# Side-chain swaps in a minibinder for a DUF4286 protein

The target is a DUF4286 domain-containing protein from Xanthomonadales.

Target sequence: MSAGVVYEVNLDLDAAIADDYRAWLGPHTREILALPGFLEARIHTQLDPPAEPGRVRLSVRYRLDRQESLDAYVRDHAPRMRADAVARFGDRFSATRRVLRED

Starting binder: SEEFEFEEIEATEDPEERKRLLRAAIEREKENLPGARRAYARMGRESGDPEEKRREFEDYKVSHYEKVARFKRMLAAS

Predicted starting complex, target first:
Amino acid sequence: MSAGVVYEVNLDLDAAIADDYRAWLGPHTREILALPGFLEARIHTQLDPPAEPGRVRLSVRYRLDRQESLDAYVRDHAPRMRADAVARFGDRFSATRRVLRED
Amino acid sequence: SEEFEFEEIEATEDPEERKRLLRAAIEREKENLPGARRAYARMGRESGDPEEKRREFEDYKVSHYEKVARFKRMLAAS
Repeated sequence: MSAGVVYEVNLDLDAAIADDYRAWLGPHTREILALPGFLEARIHTQLDPPAEPGRVRLSVRYRLDRQESLDAYVRDHAPRMRADAVARFGDRFSATRRVLRED
Repeated sequence: SEEFEFEEIEATEDPEERKRLLRAAIEREKENLPGARRAYARMGRESGDPEEKRREFEDYKVSHYEKVARFKRMLAAS
């Protein structure tokens, strides 16, 4: 039996592009949310620890129905989704990721 | 998503304005490549699969050159 999972994307942005990134991020997460197995997406601004000077940190938490859906996303879609961000923002952002199981 | 930019240019009726938009698009795409190179290099250093990021950058370059070539063809046809 597969348990639900959370795919957490933690973003470190150059403050100069943060407003543009936020405006782009909404439609971007909607596109991802339409993929098989994605149930919910929520965008957060990180408050603690605070971002370094000149940076903004966001967290996007995607809830998925099961691990297999996330595996398919990583295999079939994630490279294109990364390319979309890089095409728009170059190297002015970076991302780290965690995968969590819902208990 | 990139189709919107092509459609906007194709909808521009003034030939001189269309040429101006195409030249600007070509320069913008050329300017994007160094940033993308740096971004994929960084992802490779931080990734558990740096070879995947190298391949992704090669794919990005293919798409990038195709986009520039398409703009250039549109400019030549203007």

All structures and changes in binding described here are computed, not measured.

## Candidate 1: R38I and Y40A

Both swaps sit in the binder's second helix, where Arg38 forms a salt bridge with target Asp91 and Tyr40 rests against target Val86. Once they are made, the binder is predicted to grip more loosely than the parent sequence, meaning the best design so far.

No reliable bound arrangement emerges. Losing either the charge pair or the aromatic ring could be responsible, and neither swap is kept.

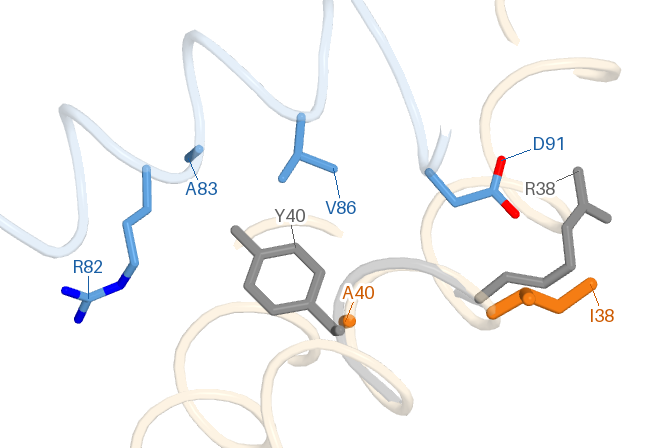
R38I and Y40A overlaid on the parent's pose near target Val86 and Asp91, with old side chains gray, new ones orange and target residues blue. Throughout, dashed lines are the polar contacts of just the one model drawn; the text goes by what most predictions agree on, which may be fewer bonds.

## Candidate 2: N32F and R38E

In helix 2, Asn32 grazes target Ala87, while Arg38 pairs with target Asp91. The model suggests that these swaps leave affinity far lower than before.

The new contacts are uncertain. Glutamate would plausibly repel Asp91, though the bulky phenylalanine may also contribute.

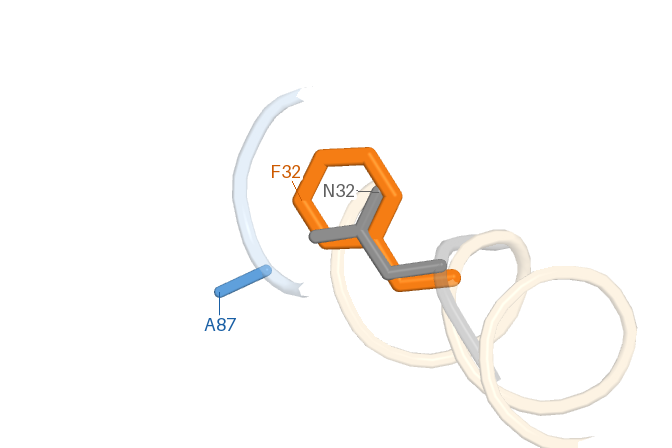
N32F overlaid on the parent's pose beside target Ala87.

## Candidate 3: E52Y

Glu52, in the binder's third helix, makes only light contact with target Arg82. Versus the parent sequence, E52Y is predicted to bind far worse.

The binder cannot be placed with confidence. Opposite charges attract without close packing, so the glutamate may matter more than its slight contact implies.

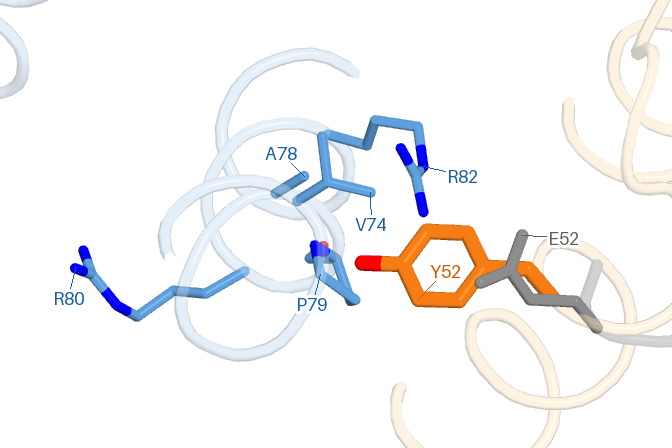
E52Y overlaid on the parent's pose near target Pro79 and Arg82.

## Candidate 4: R38V

This time binder Arg38, the partner of target Asp91, changes alone. The variant's computed binding is much weaker than that of the parent sequence.

Its position on the target is unresolved. Valine is short and uncharged, so it cannot replace the salt bridge, the likeliest source of the loss.

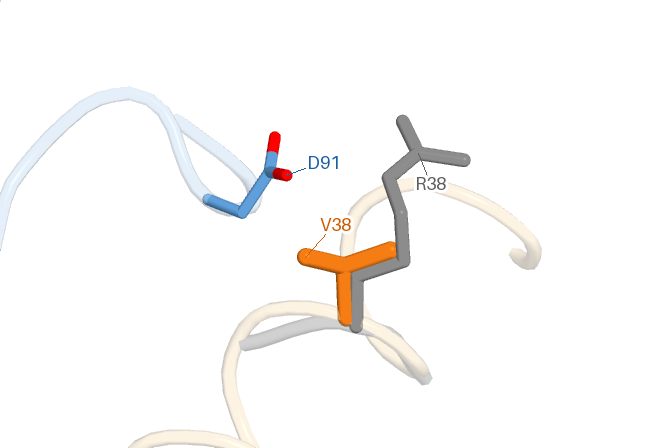
R38V overlaid on the parent's pose beside target Asp91.

## Candidate 5: E52F and K53R

In helix 3, Glu52 brushes target Arg82, and Lys53 lies against that same arginine despite their like charges. In the prediction, this variant looks like a much worse binder than the parent sequence.

There is no dependable structure to inspect. The pair removes a negative charge near Arg82 while retaining a positive one, which may tip the balance toward repulsion.

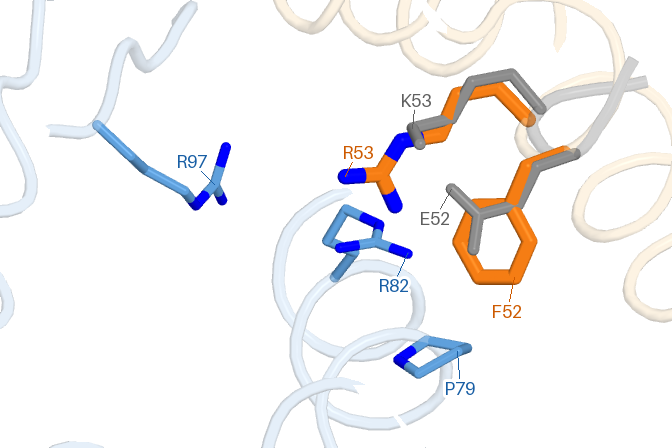
E52F and K53R overlaid on the parent's pose near target Pro79, Arg82 and Arg97.

## Candidate 6: E52W

Tryptophan now replaces binder Glu52 at the edge of target Arg82. The forecast for E52W on the target: probable impairment, and a large one.

Again the placement is doubtful. All three aromatic replacements remove the charge and add bulk, so either effect could explain their results.

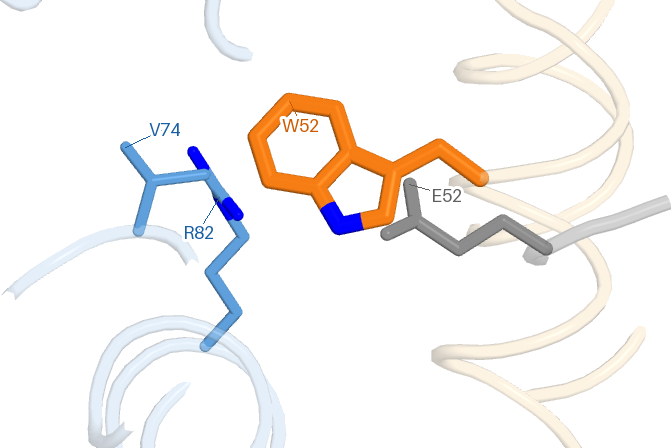
E52W with target Val74 and Arg82.

## Candidate 7: R42N

Arg42, a helical turn beyond Arg38, lightly touches target Asp91 and Ser94. Once R42N is made, the binder is expected to hold the target far more loosely than the parent sequence does.

Asparagine's contacts cannot be established. The long, positive arginine may help Arg38 attract the target's Asp91 loop in a way that a short amide cannot.

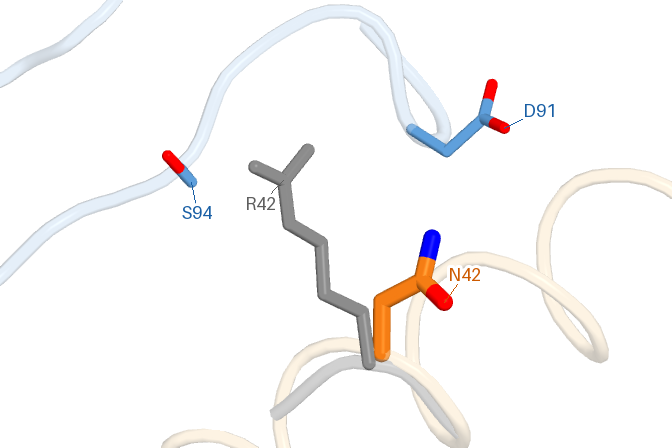
R42N overlaid on the parent's pose near target Asp91 and Ser94.

## Candidate 8: A36F

Ala36, in helix 2, just reaches target Val86 and Gly90. The model suggests that A36F leaves affinity much lower than before.

No convincing complex results. A light contact need not mean spare room, and a phenyl ring here may hold the helix away from the target.

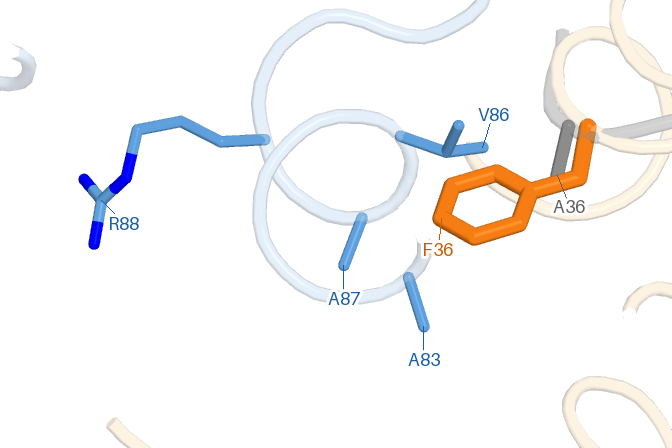
A36F overlaid on the parent's pose near target Ala83, Val86, Ala87 and Arg88.

## Candidate 9: A39M

A turn further along the binder, Ala39 nestles against target Val86 and Asp91. Versus the parent sequence, A39M is modelled as binding far worse.

Where the methionine ends up is unclear. It is nonpolar like alanine, but probably too long for a space that a methyl group already fills.

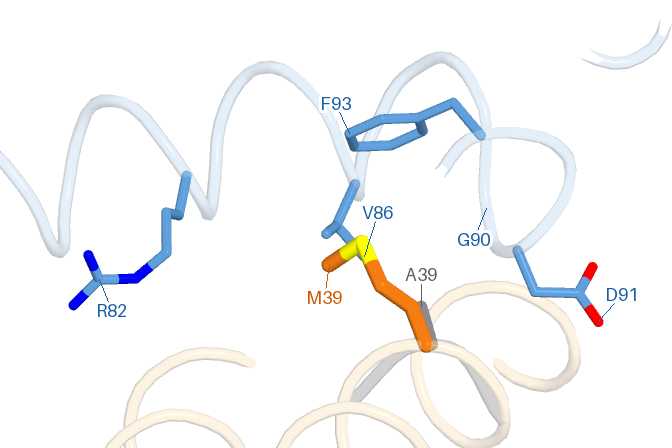
A39M overlaid on the parent's pose near target Val86, Asp91 and Phe93.

## Candidate 10: A36N

Binder Ala36, which skims target Val86 and Gly90, becomes a polar asparagine. Predicted binding for this variant is far weaker than that of the parent sequence.

The bound geometry is unreliable. Asparagine and phenylalanine differ chemically but both outsize alanine, which points to crowding as a shared cause.

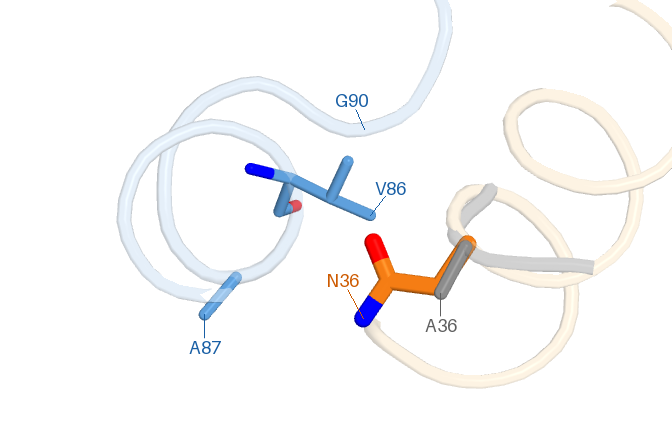
A36N overlaid on the parent's pose near target Val86, Ala87 and Gly90.

## Candidate 11: R38E and A39Y

Binder Arg38 and Ala39 both meet target Asp91, and the alanine also contacts target Val86. As modelled, the variant looks like a far worse binder than the parent sequence.

It finds no clear seat on the target. Charge reversal and crowding are both plausible causes. The starting design remains the parent.

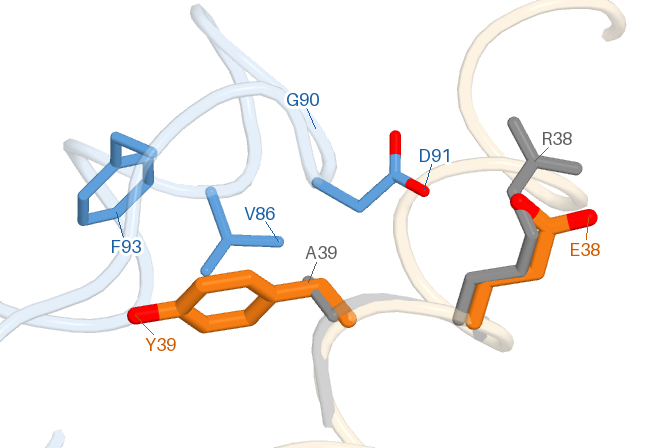
R38E and A39Y overlaid on the parent's pose near target Val86 and Asp91.

## Candidate 12: E2P and Y65K

Neither Glu2, at the start of helix 1, nor Tyr65, in helix 3, has a consistent contact with the target. The prediction for the pair: probable improvement.

Pro2 and Lys65 make no lasting contact either, so the contacts do not explain the gain, and neither swap can take the credit alone. Both enter the parent sequence.

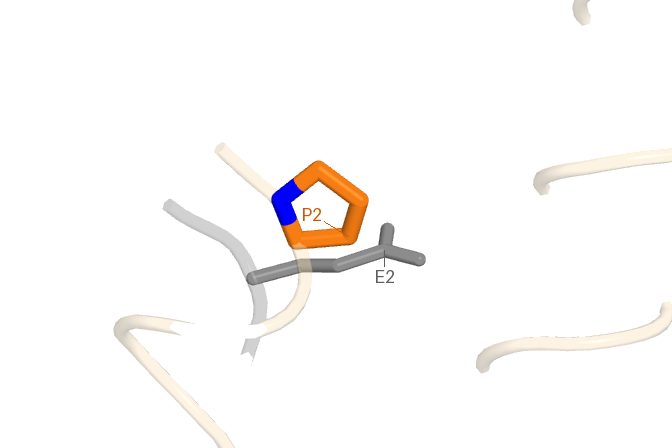
E2P, with no target residue near enough to draw.

## Candidate 13: R42L

In the updated parent, binder Arg42 leans on target Ser94. With R42L in place, the predicted grip is much looser than the parent's.

Leucine's contacts remain unknown. It suits helices well, yet fares poorly just as asparagine does, suggesting that this position depends on arginine's charge or reach.

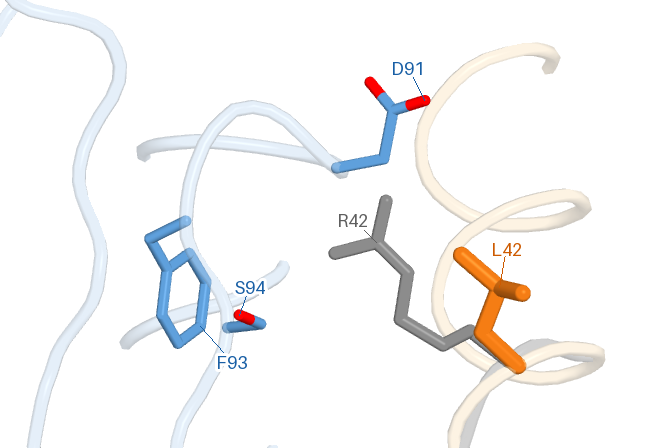
R42L overlaid on the parent's pose near target Asp91, Phe93 and Ser94.

## Candidate 14: R38Y and E56Q

Arg38 forms its salt bridge with target Asp91, while Glu56, in helix 3, bridges to target Arg82 and rests on Pro79. The model suggests that the swaps leave affinity lower than before.

The binder sits differently, with Tyr38 making no stable contact and Gln56 grazing target Ala87. The lost bridges probably help set its orientation, though their roles cannot be separated here.

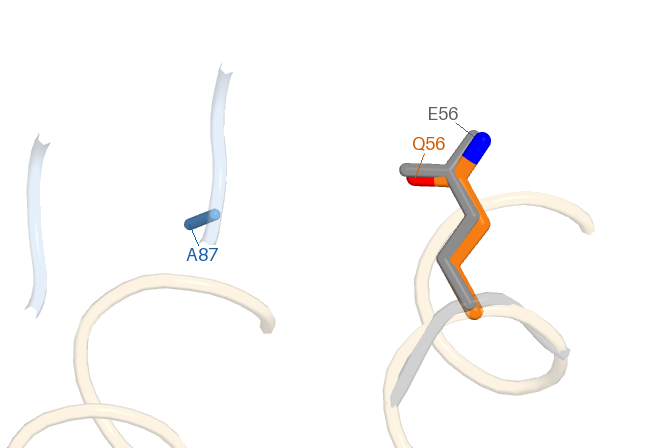
E56Q near target Ala87, with the parent overlaid on the variant's pose.

## Candidate 15: K67R

Lys67, in helix 3, has no persistent contact with the target. Versus the parent sequence, K67R is predicted to bind far better.

Arg67 only brushes target Ala87, but contacts shift elsewhere. Binder Asn32 gains a hydrogen bond to the backbone of target Arg88, binder Tyr60 settles against target Ala83, and binder Arg28 approaches the like-charged Arg88. Meanwhile, binder Arg38 and Lys53 lose their packing against target Asp91 and Arg82, respectively.

The gain may therefore come from a reseating of the interface more than from the arginine's own contact. K67R joins the parent sequence.

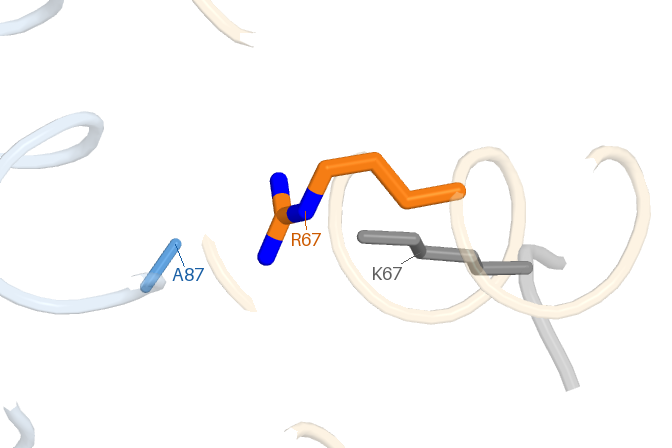
K67R beside target Ala87.

## Candidate 16: R28D

Arg28, in helix 2, lies near target Arg88, and this swap turns like charges into opposite ones. The variant's computed binding is far weaker than that of the parent sequence.

No trustworthy arrangement appears, and simple charge pairing does not explain the result. Aspartate may destabilize the helix or clash electrostatically with the binder's own nearby glutamates.

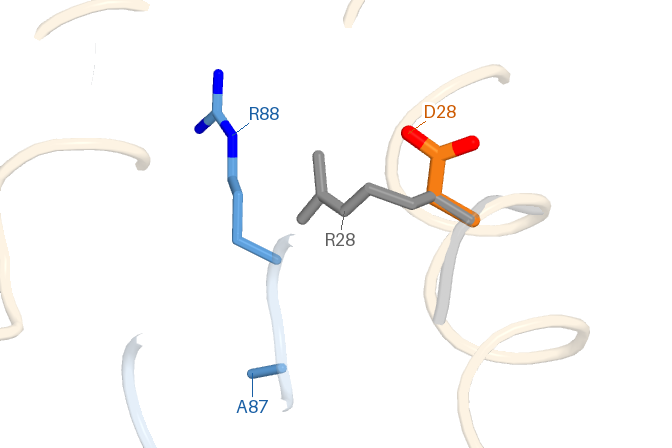
R28D overlaid on the parent's pose near target Ala87 and Arg88.

## Candidate 17: S1Q and Y40R

Ser1, at the binder's tip, makes backbone hydrogen bonds with target Glu31 and Asp84, while Tyr40 covers target Val86. In the model, this variant looks like a much worse binder than the parent sequence.

Its contacts cannot be read reliably. Arginine seems a poor partner for nonpolar Val86, but S1Q may share the blame.

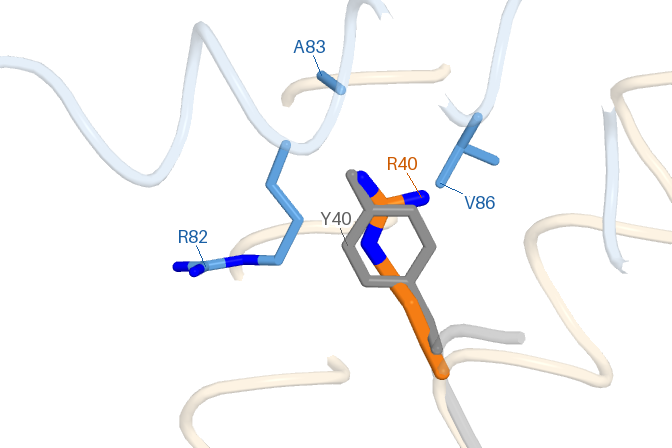
Y40R overlaid on the parent's pose near target Arg82, Ala83 and Val86.

## Candidate 18: F4R and H64Y

Phe4, in helix 1, sits against target Pro27, whereas His64, in helix 3, has no regular target partner. The forecast for the pair: a probable wash.

Arg4 still meets Pro27, perhaps using its hydrocarbon stem in place of the ring, and Tyr64 stays unengaged. Binder Arg38 regains its packing against target Asp91. Neither swap is kept.

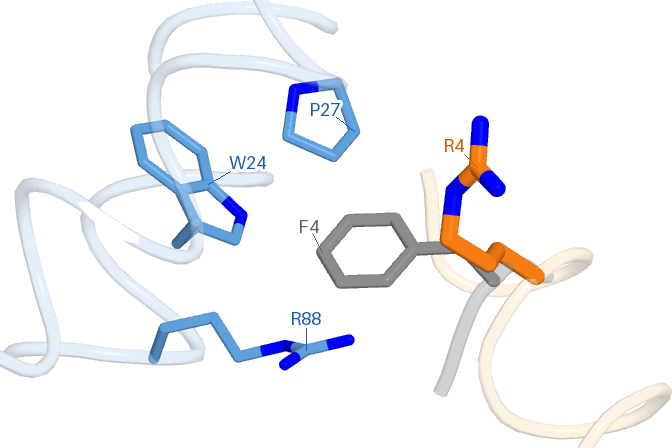
F4R with target Trp24, Pro27 and Arg88.

## Candidate 19: Y60Q

Tyr60, in helix 3, spreads across target Ala83, Val86 and Ala87. Once Y60Q is made, the binder is expected to grip about as tightly as the parent sequence does.

Gln60 keeps the Ala87 contact and hydrogen-bonds to the backbone of Ala83, which may offset the lost ring. Binder Arg38 packs against target Asp91 again, while binder Glu56 loses its packing against target Pro79. The parent is unchanged.

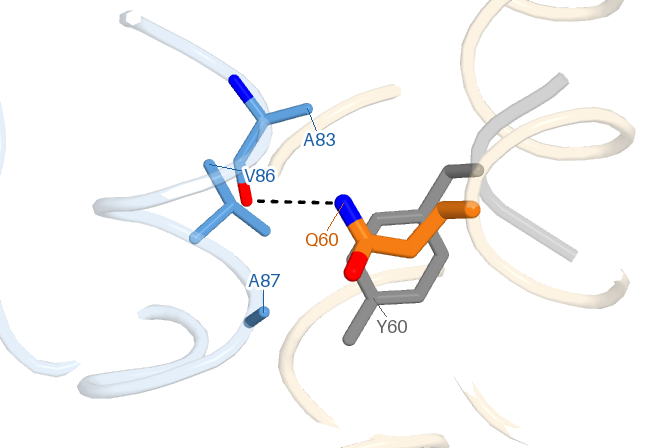
Y60Q with target Ala83, Val86 and Ala87.

## The resulting design and the target's preferences

The best design carries E2P, Y65K and K67R. It is predicted to bind far better than the start, with a confidently modelled interface.

Final binder: SPEFEFEEIEATEDPEERKRLLRAAIEREKENLPGARRAYARMGRESGDPEEKRREFEDYKVSHKERVARFKRMLAAS

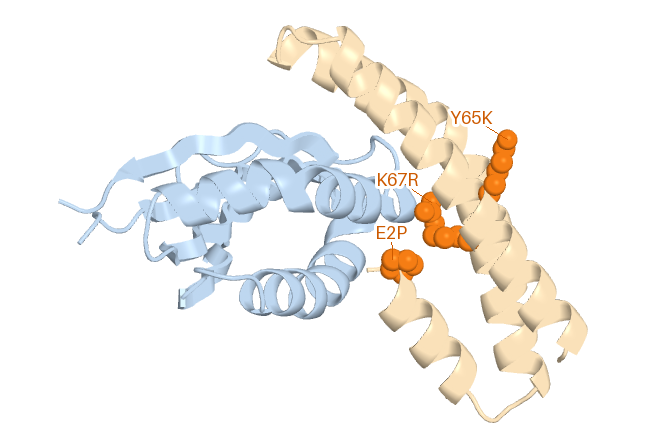
The final complex, with the target pale blue, the binder pale orange and the side chains from E2P, Y65K and K67R as orange spheres.

The predictions favor a binder that covers the target's nonpolar Ala83, Val86 and Ala87 and matches the charges on either side. That means arginines at binder positions 38 and 42 toward target Asp91, and glutamates at 52 and 56 toward target Arg82. Between them, small alanines suit positions 36 and 39, while Tyr40 packs against target Val86 and Asn32 hydrogen-bonds to the target backbone. The evidence for positions 32, 40 and 56 comes only from contacts and paired swaps.

Elsewhere on the binder, the predictions favor arginine over lysine at 67, and Pro2 together with Lys65. Position 60 accepts tyrosine or glutamine, and position 4 tolerates arginine, at least alongside H64Y. They argue against enlarging the two alanines, replacing Arg38 or Arg42, putting an aromatic ring at 52, or placing aspartate at 28.